# Fitting a nanobody to a mycobacterial HypC-family chaperone

A histidine sits on a strand of this target, between an acidic neighbor and a pair of basic ones, and the starting nanobody gathers several side chains around it. The target is a HypC/HybG/HupF family hydrogenase formation chaperone from Mycobacterium sp.

Target sequence: MCLGIPGQVVRMLDGYNDQVALVDVVGEHRKVNVGMLPEETFAPGDWVIIHMGFVVEKTDKAGAEEAMAGLKLMGSGGGEPEGIN

Starting nanobody: QVQLVESGGGLVQAGGSLRLSCAASGNISSIINVGWYRQTPGSQRELVATIYIDRRTGAGNTNYVDSVKGRFTISGDNAKNTVYLQMSSLKPEDTAVYYCNLMNLDTPSPYVPSYWGQGTQVTVSS

A model of the two together, with the target as the first chain:
């Protein structure tokens, strides 16, 4: 598993049966699938780790900062930056 | 292309109030999300509050992070293309540069066109 990309939840999007969130990914905004974590809830401001267009982990600010630091250390981001639903 | 201009920041005593404004111009879609974010040196930019707006009806839906609920209010003025953040009961930990973000949501793409302002400093002294 490549390193995931950190992001912050902006809101859940209507019309996707609670499967899609609007996420701030390092200043860029994307629609990201949350369906891999069906027991989790996602509120505005929550920190997440994204891989291939899916949220794979719910984390906190410190965890998001560590994930970003890890991506910079590896020089490539690890995961697919264009990951989409 | 969308441009955002933030204003209203400044120095205020703990317990005080400020109102930030975010004036938008350019090619703004019918459905948007406008958010206020804040950033301290050495940290990631964090969401503070957001408003989802259907500009055709003027309807808006607001959300807040827990740390500002009950103290901050986000609102929109569709006629002026401006979103406000009313900040009350300010605390020293609210000190940050505040940025406005606008997303054009009327798109089929998972990549959402979004735009950032230059930021406005808010300093809360104890």
């Amino acid at each position: 598993m490549c390193l995931g990309i950190p992001g912050q939840v902006v809101r859940m999007l209507d019309g996707y049966n609670d499967q899609v969130a609007l996420v701030d990914v390092v200043g860029e905004h994307r629609k990201v699938n949350v369906g891999m974590l069906p027991e989790e809830t996602f509120a505005p401001g929550d920190w997440v780790i994204i891989h291939m267009g899916f949220v794979v982990e719910k984390t906190d600010k410190a965890g998001a900062e560590e994930a970003m630091a890890g991506l910079k250390l590896m020089g490539s981001g690890g995961g697919e930056p264009e990951g989409i639903n | 292309q969308v441009q955002l201009v933030e204003s209203g920041g400044g120095l205020v005593q703990a317990g005080g109030s400020l109102r930030l404004s975010c004036a938008a111009s350019g090619n703004i879609s019918s459905i948007i999300n406008v958010g206020w974010y804040r950033q301290t040196p050495g940290s990631q930019r964090e969401l503070v509050a957001t408003i989802y707006i259907d500009r055709r009806t003027g309807a808006g839906n607001t959300n807040y992070v827990d740390s500002v609920k009950g103290r901050f209010t986000i609102s929109g003025d569709n006629a002026k293309n401006t979103v406000y953040l009313q900040m009350s009961s300010l605390k020293p930990e609210d000190t940050a540069v505040y940025y406005c973000n606008l997303m054009n949501l009327d798109t089929p793409s998972p990549y959402v066109p979004s735009y950032w302002g230059q930021g406005t400093q808010v300093t809360v002294s104890s």

Every structure and every outcome here comes from computer prediction, not from measurement. Numbering is sequential along each chain and follows no antibody scheme.

The histidine is the target's H29. The nanobody's CDR3 loop runs alongside it and the target's K31, while CDR1 and CDR2 face the target's V10, R11 and L22. Framework residues reach the target's W47 and a nearby helix. Each mutant makes one change to the best design so far and is compared with that design.

## 1. Position 110 in CDR3

Q: What happens when the nanobody changes from P to V at position 110?

A: The mutant ranks about the same, and the change is not kept. Proline and valine both form a backbone-to-backbone hydrogen bond with the target's K31, so the proline ring seems unnecessary for it. Elsewhere, the nanobody's E46 stops packing against the target's K61, at no evident cost.

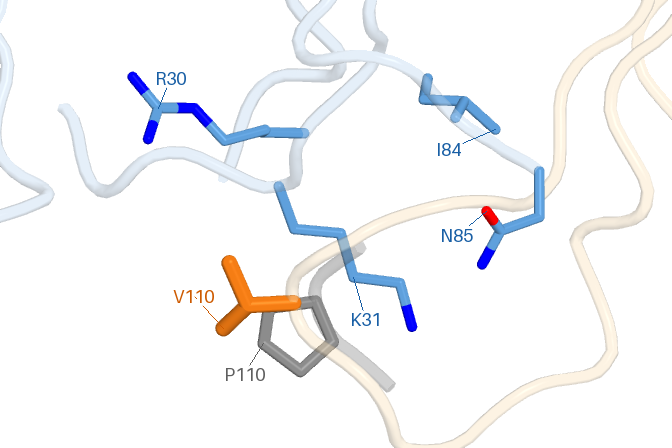
P to V at position 110 near the target's R30 and K31, with the old side chain gray, the new one orange and target residues blue. These views use one predicted model apiece and draw its polar contacts as dashes; only those that persist from model to model count as bonds in the text.

## 2. Position 112 in CDR3

Q: How does V to T at position 112 fare?

A: It ranks far worse and is dropped. The nanobody's V112 shares a backbone hydrogen bond with the target's H29 and nestles against H29 and K31. With threonine, the complex has no reliable predicted arrangement. Threonine has nearly valine's shape but replaces a methyl with a hydroxyl, which suggests that this spot needs a nonpolar group.

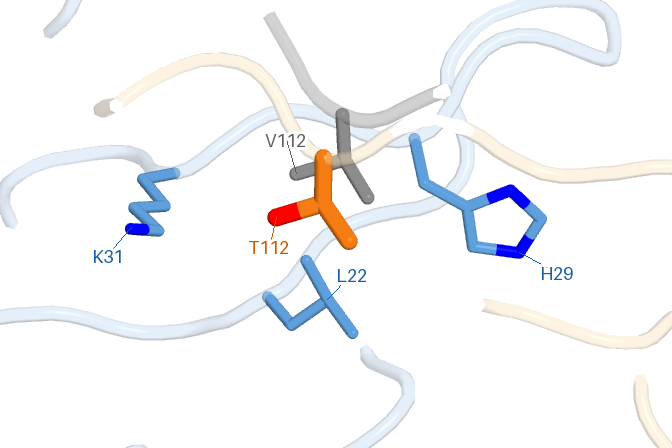
V to T at position 112, with the target's L22, H29 and K31.

## 3. Position 105 in CDR3

Q: What follows from L to R at position 105?

A: A far worse ranking follows, so leucine stays. It rests against the target's L22, one hydrophobic side chain on another. Arginine is longer and charged, probably a poor partner for that surface, and the mutant cannot be placed on the target with confidence.

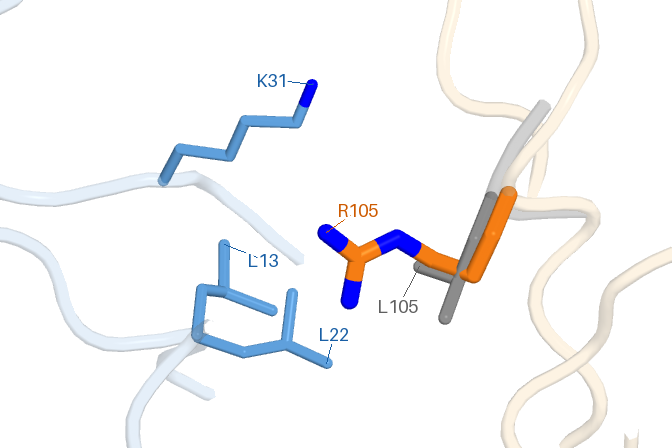
L to R at position 105, laid onto the earlier design's pose, with the target's L13, L22 and K31.

## 4. Position 111 in CDR3

Q: Where does Y to R at position 111 leave the design?

A: The mutant ranks better and becomes the best design so far. Tyrosine lies against the target's R30, whereas arginine only brushes the target's E28 and H29. Such light contact does not explain the gain, though a positive charge near the acidic E28 may help.

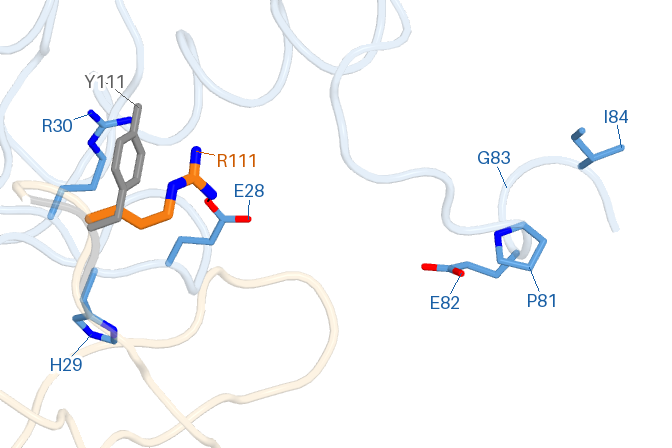
Y to R at position 111, with target residues including E28, H29 and R30.

## 5. Position 101 in CDR3

Q: What is the effect of N to G at position 101?

A: The design ranks far worse, and asparagine is retained. N101 only grazes the target's H29, yet the glycine mutant has no dependable binding position. The contact seems too slight to account for this. Asparagine may instead support the shape of the nanobody at the base of CDR3.

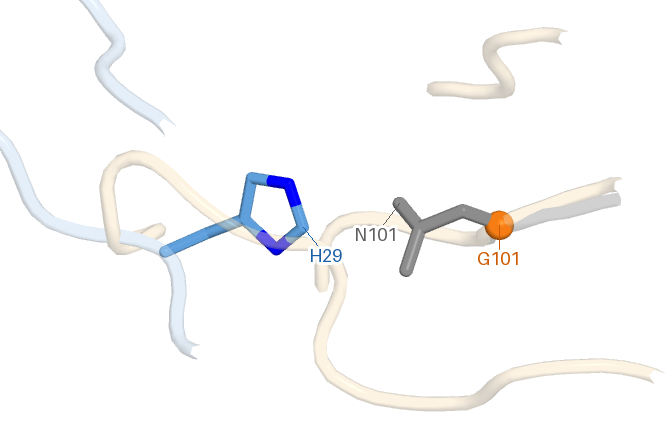
N to G at position 101, laid onto the earlier design's pose, with the target's H29.

## 6. Position 111 in CDR3

Q: What comes of R to E at position 111?

A: This mutant ranks far worse, so arginine carries on. Its light touch on the target's E28 and H29 gives way to an uncertain complex. Glutamate could be repelled by E28, a reading that fits the order seen here: positive arginine first, neutral tyrosine next and negative glutamate last.

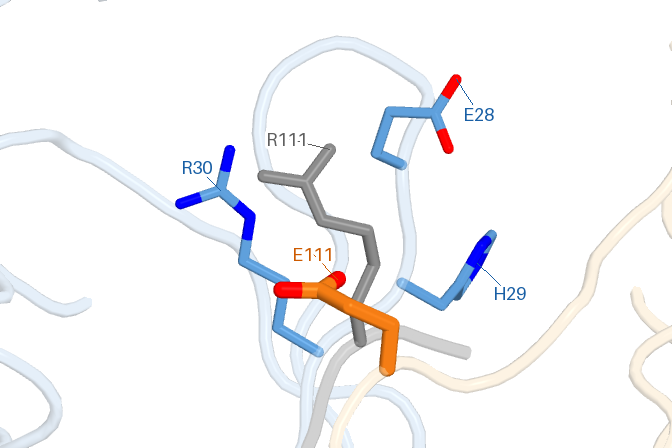
R to E at position 111, with the target's E28, H29 and R30.

## 7. Position 52 in CDR2

Q: How does the design respond to Y to E at position 52?

A: It ranks better, and this mutant takes over as the best design so far. Tyrosine leans on the target's R11, while glutamate forms a salt bridge with it. That pairing of opposite charges is the likely source of the gain.

Other contacts shift too. The nanobody's S43 gains a hydrogen bond to the target's E65, and its Q44 gains one to the backbone of the target's A64. Its N33 and T50 ease away from the target's L22 and V10, respectively, and its N63 loses a hydrogen bond to R11.

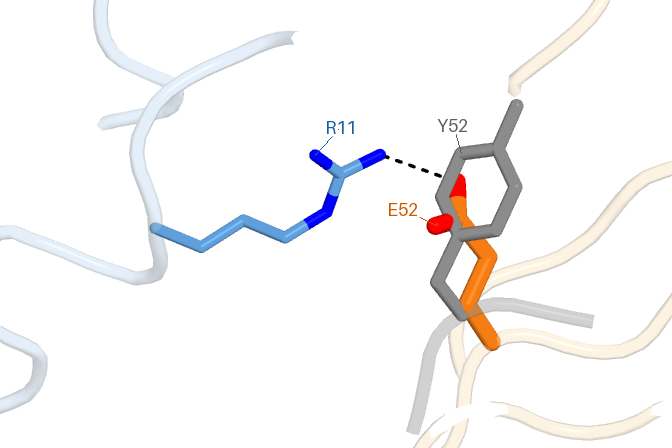
Y to E at position 52, with the target's R11.

## 8. Position 105 in CDR3

Q: What does L to A at position 105 do?

A: It ranks far worse and is set aside. Leucine by now touches the target's L22 only lightly, and alanine makes no lasting target contact. The nanobody's V112 picks up contact with L22, but that does not rescue the design. Since arginine also does badly, the position may need both bulk and hydrophobic character.

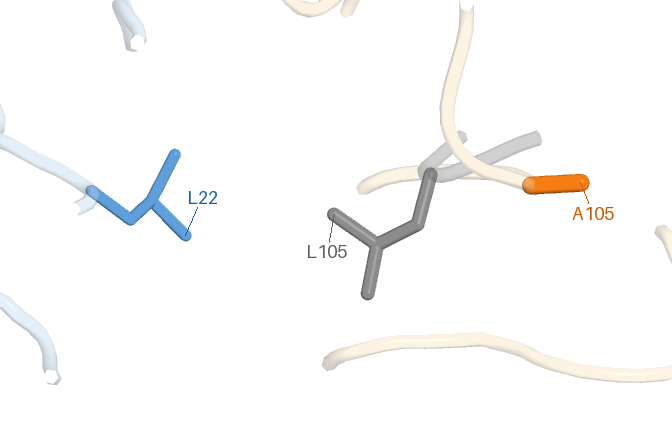
L to A at position 105, with the target's L22.

## 9. Position 112 in CDR3

Q: How does V to D at position 112 turn out?

A: The ranking is far worse, and valine remains. With aspartate, the prediction no longer settles on a complex, so valine's backbone bond to the target's H29 and its fit against H29 and K31 have no clear counterpart. A nearby lysine might seem to invite an acid, but valine's nonpolar surface appears to matter more.

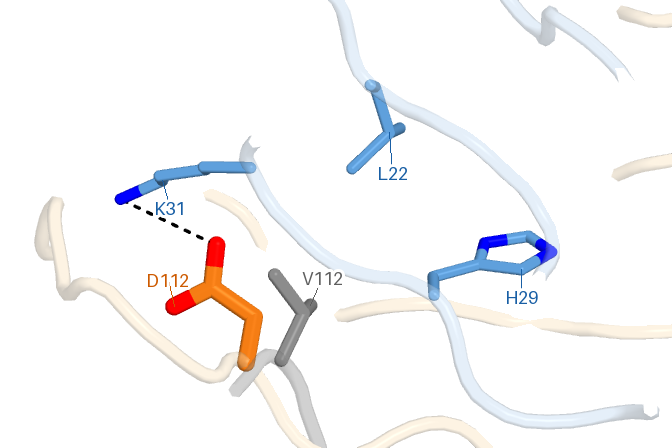
V to D at position 112, with the target's L22, H29 and K31.

## 10. Position 114 in CDR3

Q: What is the result of S to H at position 114?

A: The mutant ranks far worse and is not carried forward. Serine sits against the target's H29 and hydrogen bonds to it. Histidine instead bonds to the backbone of the target's G27 and lies against E28. The nanobody's S43 and Q44 also lose their hydrogen bonds to the target's E65 and A64. The larger ring may not fit beside H29, and its new contacts apparently cannot compensate.

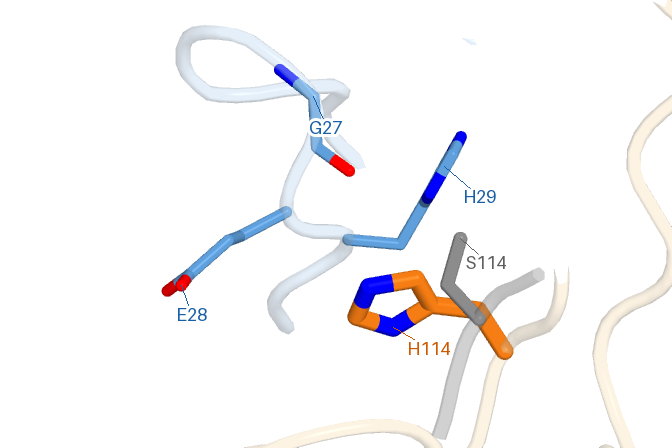
S to H at position 114, with the target's G27, E28 and H29.

## 11. Position 50 in CDR2

Q: How does T to S at position 50 compare?

A: The two designs rank about level, so threonine stays. Either residue just skims the target's V10, suggesting that threonine's extra methyl contributes little. Farther off, the nanobody's Q44 comes to rest on the target's E65, while its S43 loses the hydrogen bond to that residue.

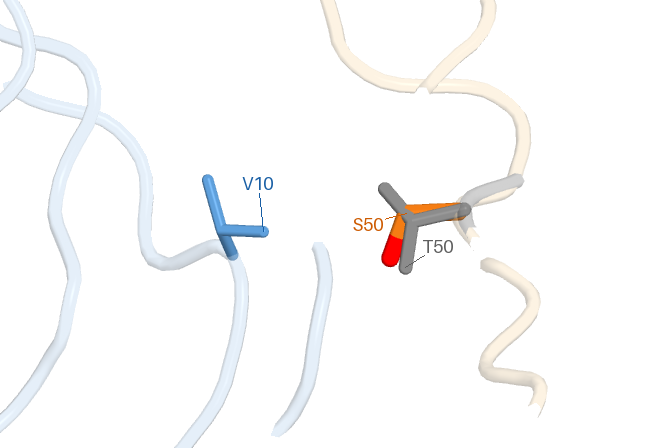
T to S at position 50, with the target's V10.

## 12. Position 105 in CDR3

Q: What happens with L to Y at position 105?

A: It ranks far worse, leaving leucine in place. Tyrosine trades the light contact with the target's L22 for a hydrogen bond to the target's R11, and the nanobody's Q44 loses its bond to the target's A64 backbone. Taken with arginine and alanine, this points to a preference for a medium-sized aliphatic side chain.

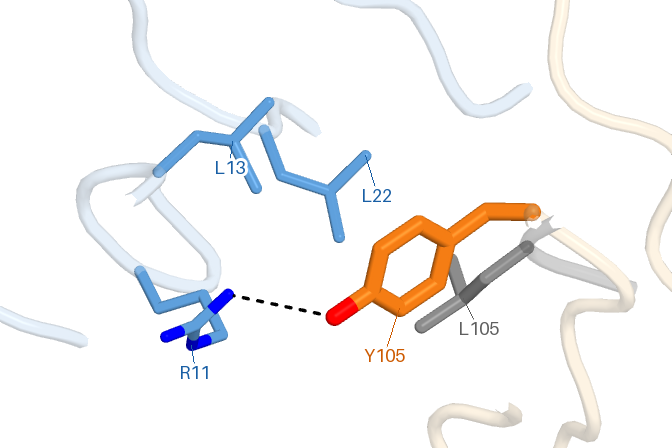
L to Y at position 105, with the target's R11, L13 and L22.

## 13. Position 33 in CDR1

Q: Where does N to R at position 33 land?

A: The mutant ranks far worse and is discarded. Asparagine makes only glancing contact with the target's V10, and with arginine the nanobody's placement becomes uncertain. A long, charged side chain may crowd this part of the interface, though the contacts do not establish the cause.

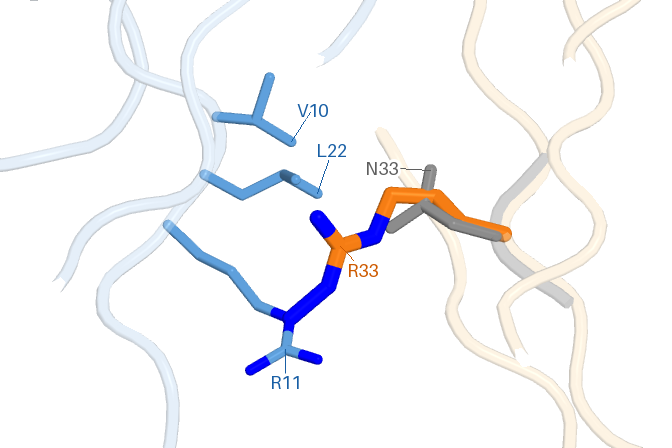
N to R at position 33, with the target's V10, R11 and L22.

## 14. Position 109 in CDR3

Q: What does S to R at position 109 bring?

A: It brings a far worse ranking, so serine is kept. Both residues have only marginal contact with the target's K31, which leaves the drop unexplained. Repulsion between arginine and that lysine is one possibility, and a disturbed loop shape is another.

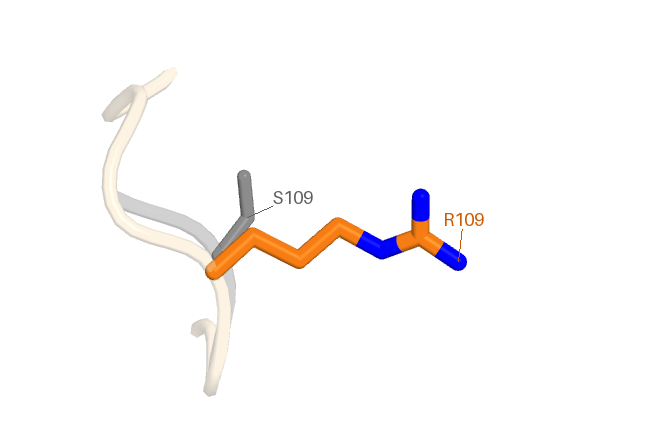
S to R at position 109, with no target residue close enough to be drawn.

## 15. Position 112 in CDR3

Q: How does the nanobody fare with V to E at position 112?

A: It ranks far worse, and the change is rejected. Valine's backbone bond to the target's H29 and its packing against H29 and K31 again give way to an unreliable complex. Glutamate reaches farther than aspartate, to no benefit. Threonine and both acids all put oxygen where a nonpolar side chain seems to be needed.

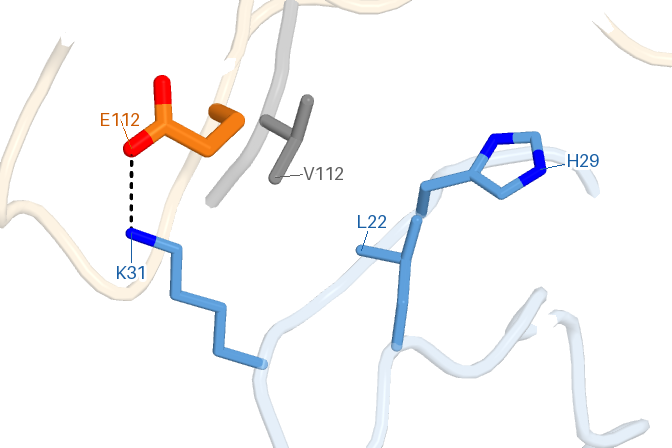
V to E at position 112, with the target's L22, H29 and K31.

## 16. Position 107 in CDR3

Q: What is the outcome of T to V at position 107?

A: The ranking is essentially unchanged, and threonine stays. Both residues hydrogen bond to the target's K31 through their own backbone, so the hydroxyl appears dispensable. The reverse exchange is costly at position 112, probably because the side chain there lies against the target.

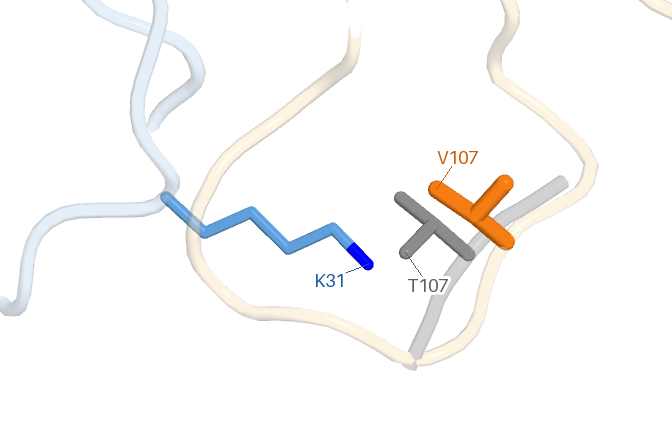
T to V at position 107, with the target's K31.

## 17. Position 101 in CDR3

Q: What follows from N to Q at position 101?

A: The design ranks far worse and keeps its asparagine, with that faint contact to the target's H29. Glutamine has the same amide group on a chain one carbon longer, yet it yields no trustworthy complex. Because glycine also fares badly, asparagine's exact size may matter to the local structure.

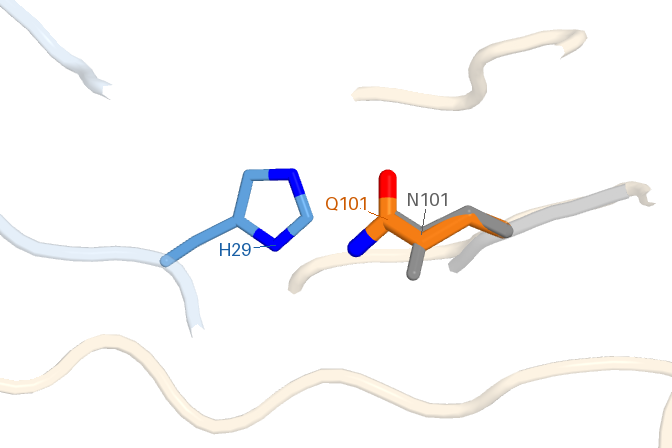
N to Q at position 101, with the target's H29.

## 18. Position 110 in CDR3

Q: How does P to Q at position 110 compare?

A: This mutant ranks better and is now the best design so far. Glutamine keeps the backbone-to-backbone hydrogen bond with the target's K31, so the contacts do not reveal why. Valine, tried in an earlier design, also removes the proline ring without a gain. Glutamine's polar, flexible side chain may simply suit this part of the loop.

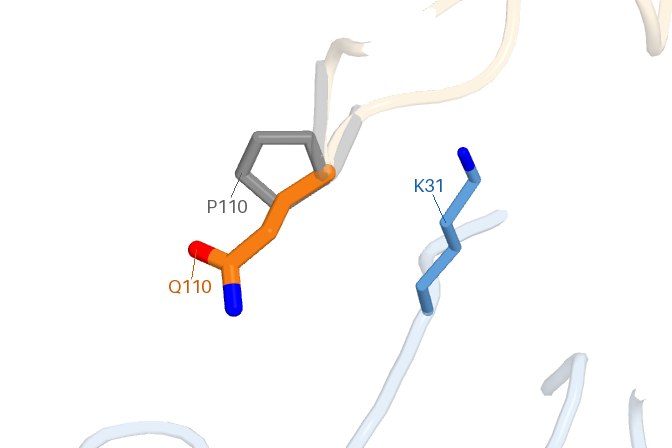
P to Q at position 110, with the target's K31.

## 19. Position 33 in CDR1

Q: What comes of N to G at position 33?

A: The mutant ranks far worse, so asparagine remains. N33 lightly touches the target's V10 and L22, and with glycine no convincing complex emerges. Removing the side chain and enlarging it to arginine are both costly, hinting at a role in local shape that these slight contacts do not show.

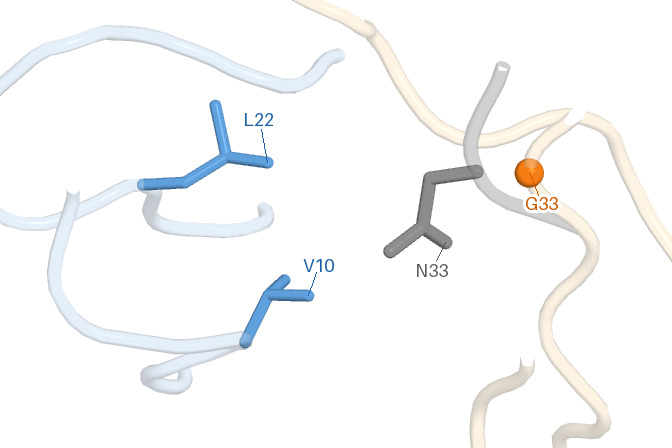
N to G at position 33, with the target's V10 and L22.

## The resulting design

The best design overall carries three changes: Y to R at position 111, Y to E at position 52 and P to Q at position 110. It ranks far better than the start, and its interface is predicted with confidence.

Final nanobody: QVQLVESGGGLVQAGGSLRLSCAASGNISSIINVGWYRQTPGSQRELVATIEIDRRTGAGNTNYVDSVKGRFTISGDNAKNTVYLQMSSLKPEDTAVYYCNLMNLDTPSQRVPSYWGQGTQVTVSS

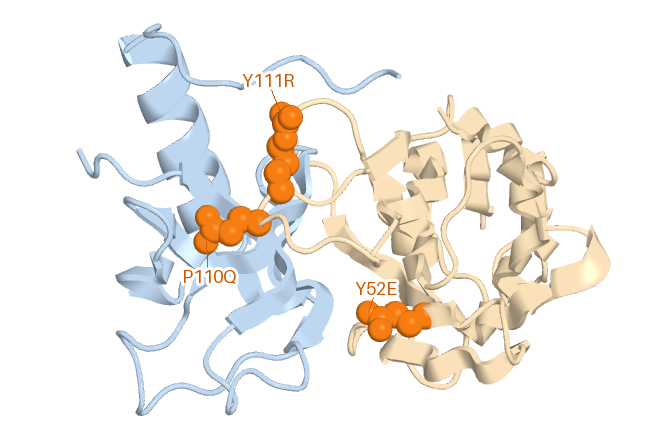
The whole final complex, with the target pale blue, the nanobody pale orange and the side chains that differ from the start as orange spheres.

## What this target wants from a binder

The predictions favor a CDR3 that pairs its backbone with the target's strand at H29 and K31. The nanobody's V112 bonds to H29, while T107, S109 and Q110 bond to K31. Around the target's H29, they favor nonpolar valine at position 112 and small, hydrogen-bonding serine at 114. The nanobody's Y37, M103 and W116 also meet H29, but no mutant tests them.

Charge is favored where it complements the target: glutamate at position 52 for the target's R11, and arginine at 111, possibly for the target's E28. Glutamine is preferred at 110, while positions 50 and 107 tolerate the conservative changes tried. The untested framework patch adds the nanobody's Q44 and E46 against the target's W47, a salt bridge from E46 to the target's K61, and a backbone bond from L47 to the target's Q8.

The predictions disfavor polar or acidic residues at position 112, glutamate at 111, histidine at 114 and arginine at 109. They also favor keeping the nanobody's L105, N33 and N101: these hardly touch the target, yet every replacement tried, smaller or larger, ranks far worse.